Side-chain replacements in a minibinder for a Paraphaeosphaeria CheY-like protein

An arginine on one of the target's helices stands out at this site, ringed by acidic and aromatic side chains from the binder. The target is a CheY-like protein from Paraphaeosphaeria, possibly one domain of it, and the binder is a helical minibinder of 65 residues. All structures and binding outcomes here are computed, not measured.

Target sequence: MAQPTIEASTQQQPRPNLRPKVGSTGIFVLIVEDNHINRIVCLKVLERQGHTVATVGNGQEALDFLCKTSGNRQPNLVFMDTSMPVMDGYEATRRIRRDAGMFDERMRTVPIIGLTANALRGVREQILEAGMDDYIAAPIRPRDLQVAVMRWISPKGP

Starting binder: SAAEKLEHLLRQFRKVLEDEHYTPEEAEREIREMVDLVFPPDDVAAQELARRRLMELYEEVRAAR

A model of the two together, with the target as the first chain:
């Protein structure tokens, strides 16, 4: 391998300390999105809004990531693309919601916001049936991401 | 292709710029970081073209305000 996959190493450089030190505004977000461009743009947008962001490229990678985050920090909210190769967002969500052996109750109830190409008839039913909490239809804008965080990550608690 | 990736990135960044206000310094930094994440480091031509096109887009959107 001529170059290791080093997305993490470019992120080792310290950034200026621009974030508030304490508060409930900065959260940990997982973005599950198979399109590389969409992942980067959402990452940059959410980081600019003050959040810590991780990204993965399909539903299976989302499950693997969530299984491995025990101990340090678990995501507070997941943006989940509905259509992805390998494992789509609906199947990934069903597994997160239903597998008590793999996921603790906090993770089985994490807010999951579907990212969908359109809001055609039947999409809401698919979202609800899979166990997602809400959805955003394309085109996805920074404001949509911000509103979803505000709506689903309330200071008043669960 | 690199060209298709760039056109997609331009469309997405335009939507970001419609919702967000960047100083020129912030825009240059964000553009550089996005280009580094999207295009391979050994594709110098794609990286240079992408930085140029994205900065042109930023200036266009800024001038229209």
């Amino acid at each position: 391998m001529a170059q290791p996959t080093i997305e993490a190493s470019t992120q080792q450089q310290p950034r200026p300390n621009l974030r508030p030190k304490v508060g409930s505004t900065g959260i940990f977000v997982l973005i599950v999105e198979d399109n590389h461009i969409n992942r980067i743009v959402c990452l940059k947008v959410l980081e600019r809004q003050g959040h810590t962001v991780a990204t993965v490229g399909n539903g299976q990678e989302a499950l693997d990531f969530l299984c491995k985050t025990s101990g340090n920090r678990q995501p507070n909210l997941v943006f989940m693309d509905t259509s992805m190769p390998v494992m789509d967002g609906y199947e990934a969500t069903r597994r997160i919601r239903r597998d008590a052996g793999m996921f603790d109750e906090r993770m089985r109830t994490v807010p999951i916001i579907g990212l969908t190409a359109n809001a055609l008839r039947g999409v809401r039913e698919q979202i609800l049936e899979a166990g997602m909490d809400d959805y955003i239809a394309a085109p996805i804008r920074p404001r949509d991401l911000q509103v979803a965080v505000m709506r689903w990550i309330s200071p008043k608690g669960p | 292709s690199a060209a298709e990736k760039l056109e997609h990135l331009l469309r997405q960044f335009r939507k970001v710029l419609e919702d967000e206000h960047y100083t020129p310094e912030e825009a240059e930094r964000e553009i550089r970081e996005m280009v580094d994440l999207v295009f391979p480091p050994d594709d110098v031509a794609a990286q240079e073209l992408a930085r140029r096109r994205l900065m042109e887009l930023y200036e266009e959107v800024r001038a229209a305000r």

That arginine is target Arg48. Its helix also presents the charged Lys44 and the hydrophobic Ile37, Ile40, Val41 and Val45, while a second stretch runs from Pro139 to Arg143. The binder meets these with its first two helices and the loop between them. Every replacement is made in the binder, and each trial is compared with the parent sequence, the best design up to that point.

Trial 1 is p.Gln12Arg, at a first-helix glutamine that rests against target Val41. With it applied, predicted binding is greatly reduced. The variant has no reliable placement on the target, so its contacts are unknown. A long, positively charged side chain is probably hard to accommodate against this hydrophobic surface.

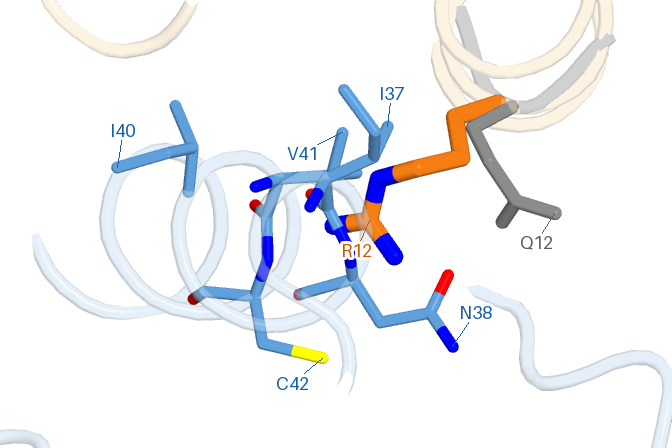
p.Gln12Arg laid onto the parent's pose near target Ile37, Asn38 and Val41, with the old side chain gray, the new one orange and target residues blue. The close-ups each come from a single predicted structure, whose polar contacts are dashed; the description keeps to bonds found in a majority of the models.

Trial 2, p.Glu30Ala/p.Val38Gly, changes two second-helix residues: Glu30 forms a salt bridge with target Lys44, and Val38 lies against target Ile37 and Ile40. It would seem that the pair leaves predicted affinity far lower. No dependable complex emerges. Both side chains are cut back, and glycine can also destabilize a helix, but the two effects cannot be separated.

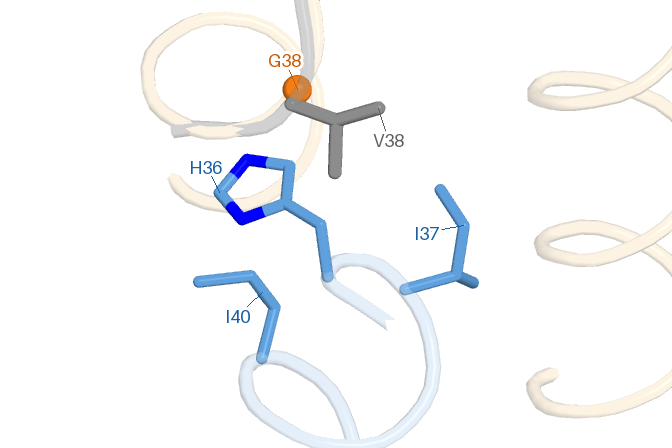
p.Val38Gly laid onto the parent's pose beside target His36, Ile37 and Ile40.

Trial 3 is p.His21Glu/p.Met34Leu. Loop residue His21 hydrogen-bonds through its backbone to target Arg48, and second-helix Met34 touches target Ile40. Relative to the parent sequence, the pair makes a better predicted binder, and both replacements are kept. Glu21 only grazes target Arg48, Leu34 only grazes target Ile40 and Lys44, and binder Glu18 loses its salt bridge to target Arg141. These contacts do not explain the gain. Added negative charge near a basic surface may help, though neither replacement can be credited alone.

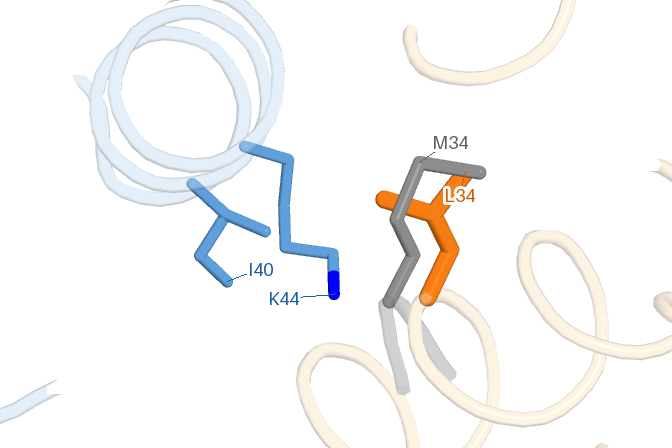
p.Met34Leu with target Ile40 and Lys44.

Trial 4, p.Glu20Asp, shortens a loop residue that pairs with target Arg48 and leans on target Pro142. With it, the modelled association seems to improve, and Asp20 joins the parent sequence. The salt bridge survives while the proline contact goes. The shorter side chain may hold its carboxylate against the arginine with less flexibility to give up.

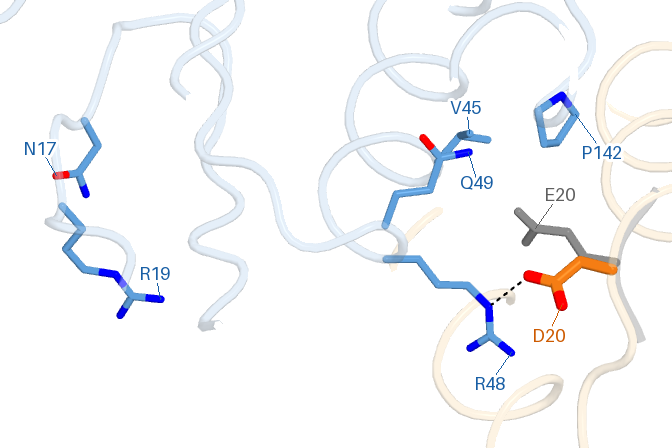
p.Glu20Asp with target Val45, Arg48 and Pro142.

Trial 5 is p.Leu9Tyr, where the first-helix leucine sits against target Ile37. Modelling it suggests much poorer binding, and the parent sequence stands. The binder's position becomes uncertain. A rigid ring with a polar tip plausibly fits badly where two aliphatic side chains have been meeting.

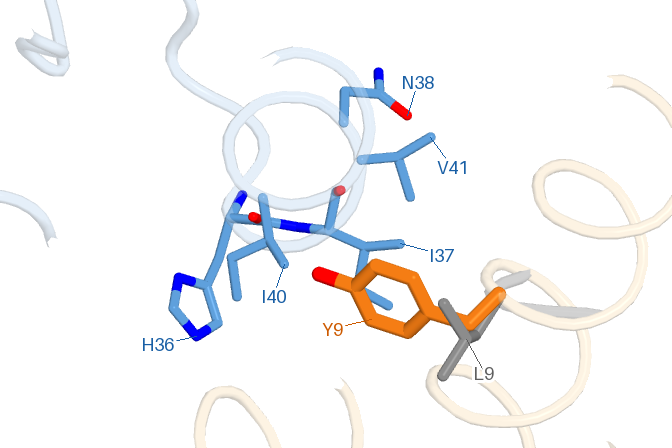
p.Leu9Tyr laid onto the parent's pose near target His36, Ile37 and Ile40.

Trial 6, p.Glu30Phe, replaces the binder glutamate paired with target Lys44. In a word, the prediction is worse, and by a wide margin. Phe30 lies against target Lys44 and Arg48, with no charge to pair with either. Binder Asp20 also loses its salt bridge to target Arg48, and binder Val16 its contact with target Val45, so the ring's bulk appears to disturb the neighbouring interface.

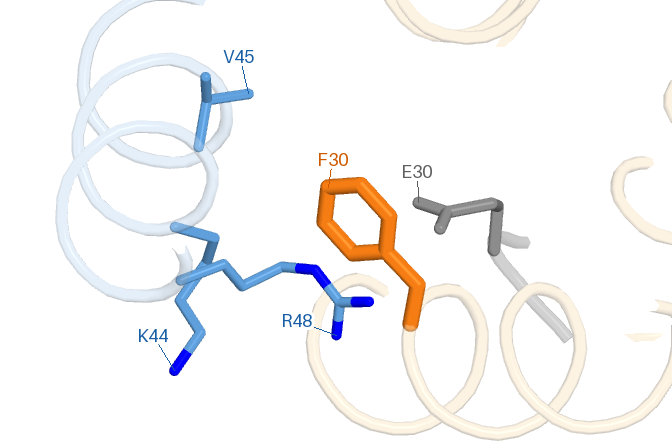
p.Glu30Phe with target Lys44, Val45 and Arg48.

Trial 7 is p.Glu21Lys. In the current parent sequence, this loop glutamate makes a backbone hydrogen bond to target Arg48. With the replacement applied, predicted binding is reduced. Lys21 retains the bond, so direct contacts do not account for the decline. Reversing the charge near a basic part of the target is a likely cause.

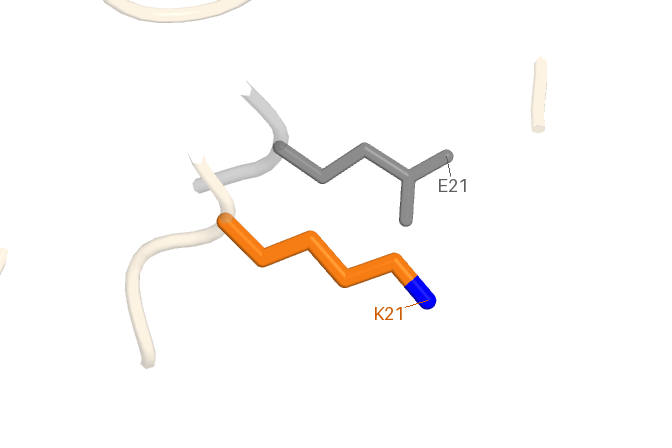
p.Glu21Lys, with no target residue close enough to be drawn.

Trial 8, p.Glu21Arg, starts from the same glutamate and its backbone bond to target Arg48. It would seem to leave computed affinity lower. Again the bond persists. Two different basic residues giving the same result supports a longer-range electrostatic preference for the acid, which stays.

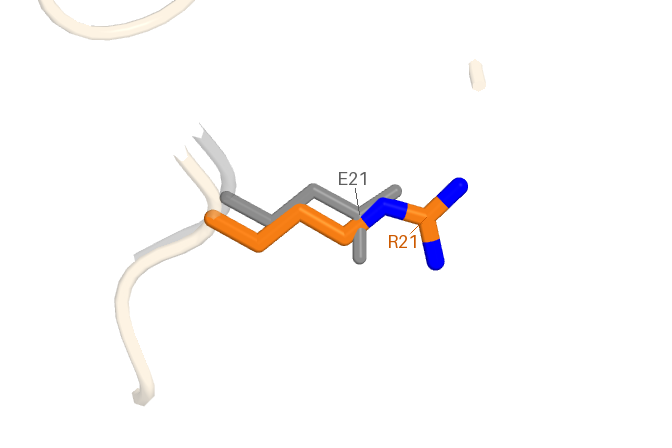
p.Glu21Arg, with no target residue near enough to appear.

Trial 9 is p.Lys15Leu, at a first-helix lysine touching target Pro139. Relative to the parent sequence, it makes a better predicted binder and is carried forward. Leu15 rests against target Arg141 instead, while binder Val16 loses contact with target Val45. Leucine can cover the hydrocarbon part of an arginine side chain, and removing a positive charge beside that arginine probably helps too.

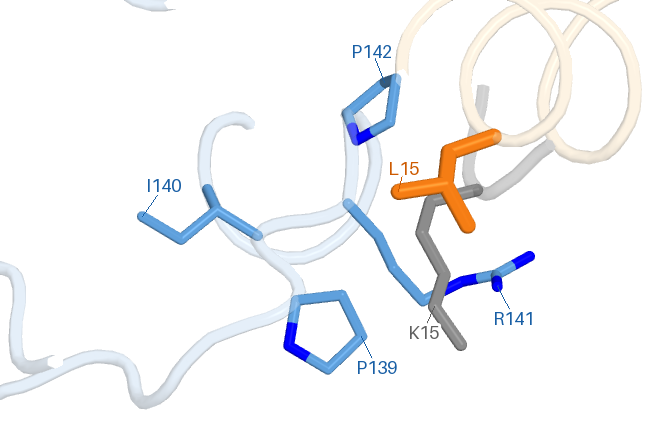
p.Lys15Leu with target Pro139, Ile140, Arg141 and Pro142.

Trial 10, p.Glu18Lys/p.Glu30Asp, alters two salt bridges of the current parent sequence: first-helix Glu18 with target Arg141, and Glu30 with target Lys44. The modelled association seems to deteriorate, so neither replacement is kept. Lys18 finds no lasting partner, and Asp30 merely brushes target Arg48. Binder Leu15 leaves target Arg141, although binder Val16 regains target Val45. The charge reversal, the shorter reach or both could be responsible.

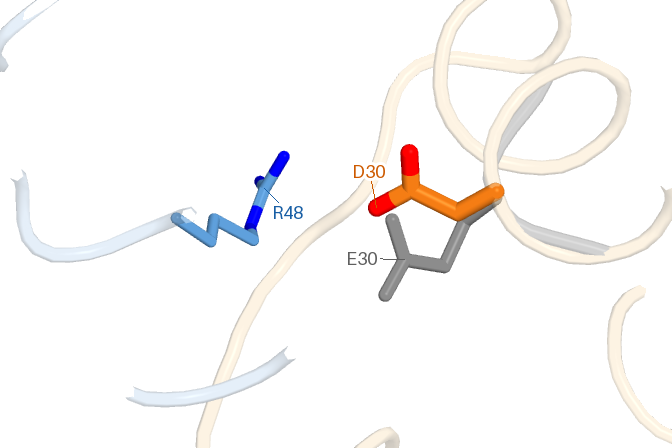
p.Glu30Asp near target Arg48, with the old binder laid onto the new pose.

Trial 11 is p.His8Ile/p.Val16Asp, both in the first helix. His8 touches target Ile37 and hydrogen-bonds to target Asn38, and Val16 lies against target Pro142. Modelling the pair suggests far poorer binding. No trustworthy arrangement is found. Isoleucine cannot make the side-chain hydrogen bond, and aspartate puts a charge at a nonpolar contact; either might be enough.

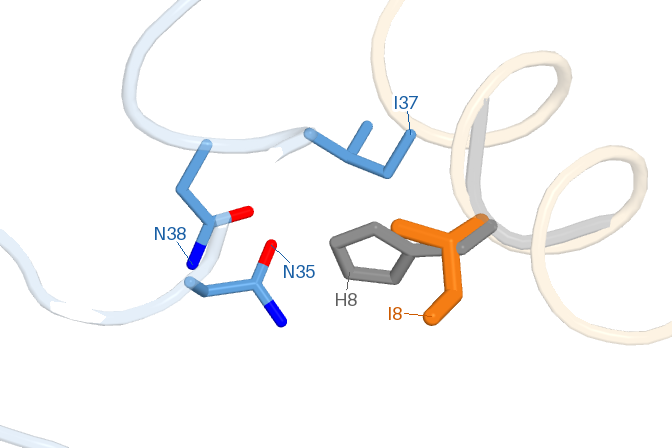
p.His8Ile laid onto the parent's pose beside target Asn35, Ile37 and Asn38.

Trial 12 is p.Tyr22Trp/p.Glu30Tyr. Loop residue Tyr22 both lies against target Arg48 and hydrogen-bonds to it, while Glu30 touches and pairs with target Lys44. Summed up in a word, the forecast is worse. The new rings keep those partners but lose the polar bonds. Binder Glu21 also loses its backbone bond to target Arg48, and binder Leu34 gains contact with target Lys44. Extra bulk may unsettle the loop, though the blame cannot be divided.

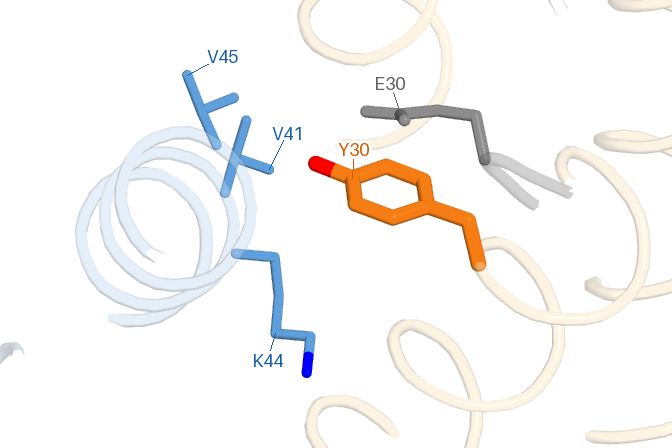
p.Glu30Tyr with target Val41, Lys44 and Val45.

Trial 13, p.Gln12Ser, returns to the binder glutamine against target Val41. With it applied, predicted binding is roughly maintained, and the parent sequence is unchanged. Ser12 still touches that valine, so the glutamine's length and amide appear dispensable.

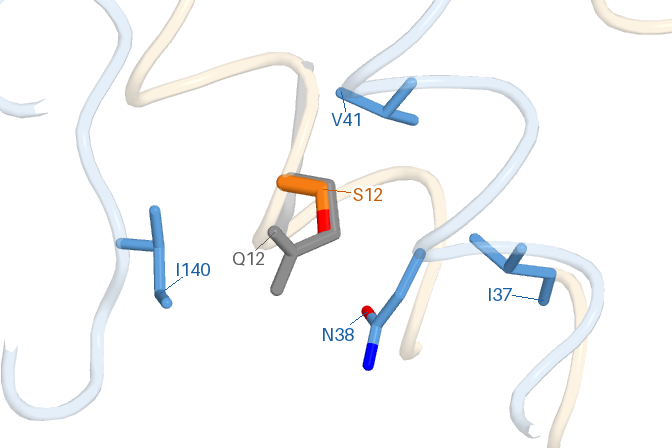
p.Gln12Ser with target Ile37, Asn38, Val41 and Ile140.

Trial 14, p.Gln12Leu/p.Arg29His, changes that same glutamine, which touches target Val41, and a second-helix arginine with no regular target contact. It would seem that the pair leaves predicted affinity about where it was, and neither is adopted. Leu12 reaches target Ile37 and Asn38 as well as Val41, while His29 stays clear of the target. Broader contact brings no evident gain. Binder position 12 appears to accept varied neutral residues, unlike the long, charged arginine.

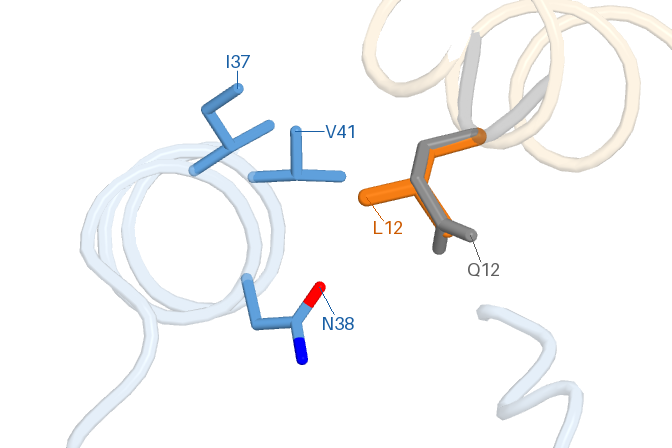
p.Gln12Leu with target Ile37, Asn38 and Val41, the old binder laid onto the new pose.

Trial 15, p.Glu30Gln, neutralizes the binder glutamate that touches and pairs with target Lys44. Relative to the parent sequence, it makes an about equivalent predicted binder, and is not retained. Gln30 stays against the lysine without a salt bridge, and binder Leu15 loses contact with target Arg141. The charge at position 30 seems unnecessary, perhaps because binder Glu33 also pairs with that lysine.

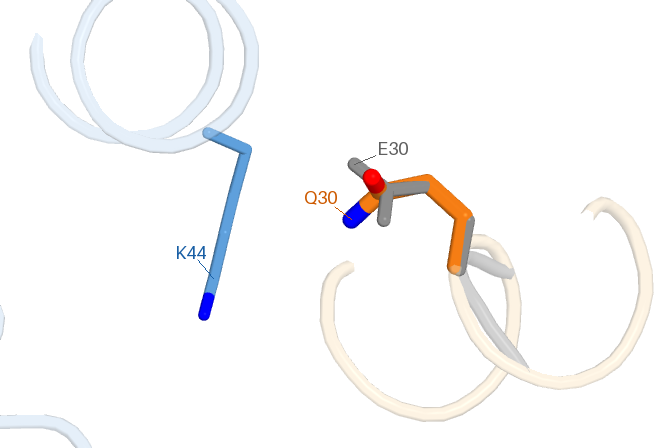
p.Glu30Gln beside target Lys44, with the old binder laid onto the new pose.

Trial 16 is p.Asp19Tyr, at the end of the first helix. The aspartate touches target Arg141 and Pro142, forms a salt bridge with the former, and hydrogen-bonds to the backbone of target Arg143. With the replacement, the computed association seems to deteriorate. Tyr19 lies against target Pro142 and Arg143 and hydrogen-bonds to target Gln146. However, binder Val16 loses target Pro142, and binder Glu18 loses its salt bridge to target Arg141. The new contacts apparently cannot replace the network around the compact acid.

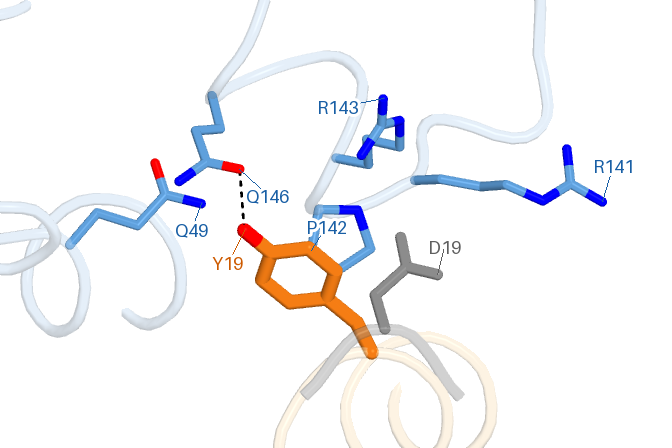
p.Asp19Tyr with target Arg141, Pro142, Arg143 and Gln146.

Trial 17, p.Val38Tyr, enlarges the binder valine resting on target Ile37 and Ile40. Modelling it suggests much poorer binding. Yet Tyr38 keeps both contacts and adds target His36, hydrogen-bonding to its side chain and backbone. Binder Gln12, Val16 and Leu34 also gain contacts, with target Ile37, Val45 and Lys44 respectively. None of this explains the drop, although the ring may strain the fit.

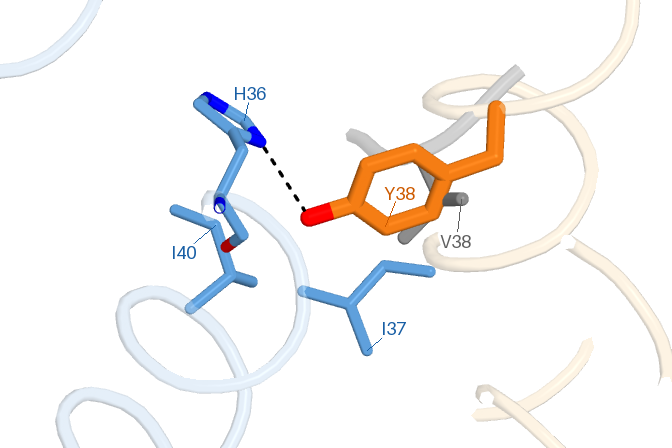
p.Val38Tyr with target His36, Ile37 and Ile40.

Trial 18 is p.Arg29Gln, at the second-helix arginine that lacks a consistent target partner. In a word, the prediction is neutral, and the parent sequence stands. Gln29 just brushes target Arg15, and binder Leu34 gains contact with target Lys44. Position 29 seems too peripheral to matter much.

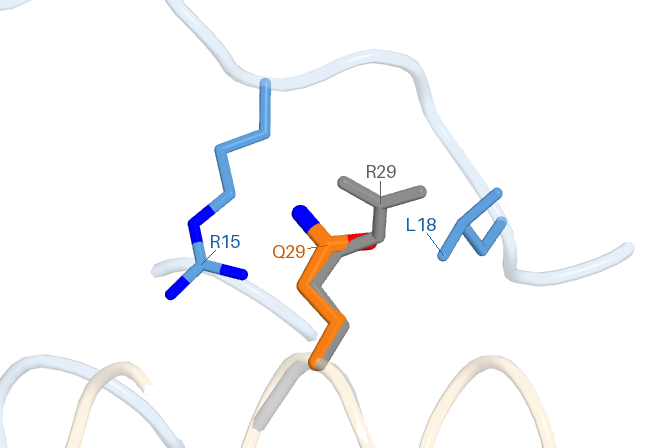
p.Arg29Gln with target Arg15 and Leu18.

Trial 19, p.Glu30Leu, replaces the binder glutamate that lies along target Lys44 and pairs with it. With it applied, predicted binding is about maintained, so the glutamate stays. Leu30 keeps the contact without the salt bridge. Together with the glutamine and phenylalanine results, this suggests that size and shape matter more here than charge.

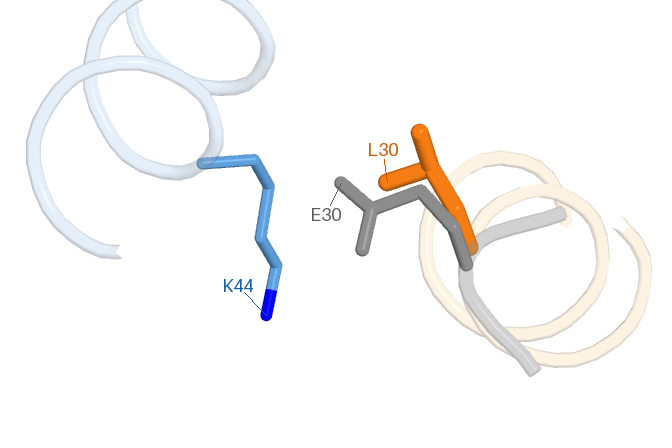
p.Glu30Leu beside target Lys44.

The best design overall is the one from trial 9, carrying p.Lys15Leu/p.Glu20Asp/p.His21Glu/p.Met34Leu. It is predicted to bind far better than the starting binder, and its interface is modelled with confidence.

Final binder: SAAEKLEHLLRQFRLVLEDDEYTPEEAEREIRELVDLVFPPDDVAAQELARRRLMELYEEVRAAR

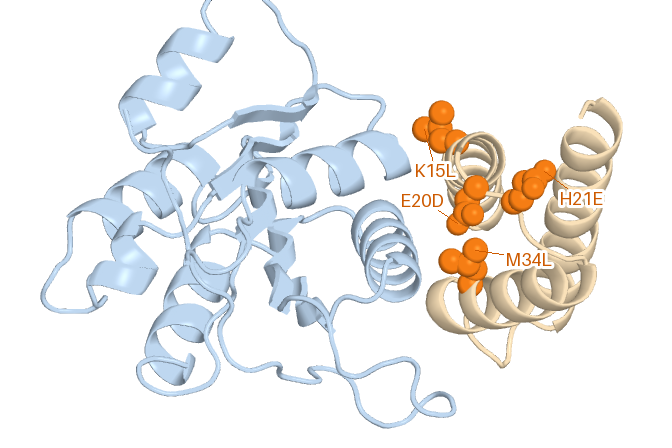
The whole final complex, with the target pale blue, the binder pale orange and the side chains that differ from the start as orange spheres.

The predictions favor modest aliphatic side chains over the target's hydrophobic patch. Binder Leu9 and Val38 cover target Ile37, Val38 and Leu37 of the binder cover target Ile40, and tyrosine at either 9 or 38 is strongly disfavored. Binder position 12, over target Val41, accepts neutral residues of several sizes but not arginine. Binder His8, bonded to target Asn38, and Val16, against target Pro142, are prudent to keep, although they are only tested together.

Around the target's arginines, the predictions favor acids and disfavor added positive charge. Target Arg48 is held by binder Asp20, Glu26, Tyr22 and the backbone of Glu21, with aspartate preferred to glutamate at 20 and glutamate to lysine or arginine at 21. Target Arg141 is met by binder Glu18, the compact Asp19, and leucine rather than lysine at 15. Target Lys44 pairs with binder Glu33 and Glu30, but position 30 needs only a medium-sized, non-aromatic side chain such as glutamate, glutamine or leucine. Binder position 29 appears to leave room for variation. Large rings are best avoided as new additions: every trial that introduces phenylalanine, tyrosine or tryptophan lowers predicted binding, even when it adds contacts.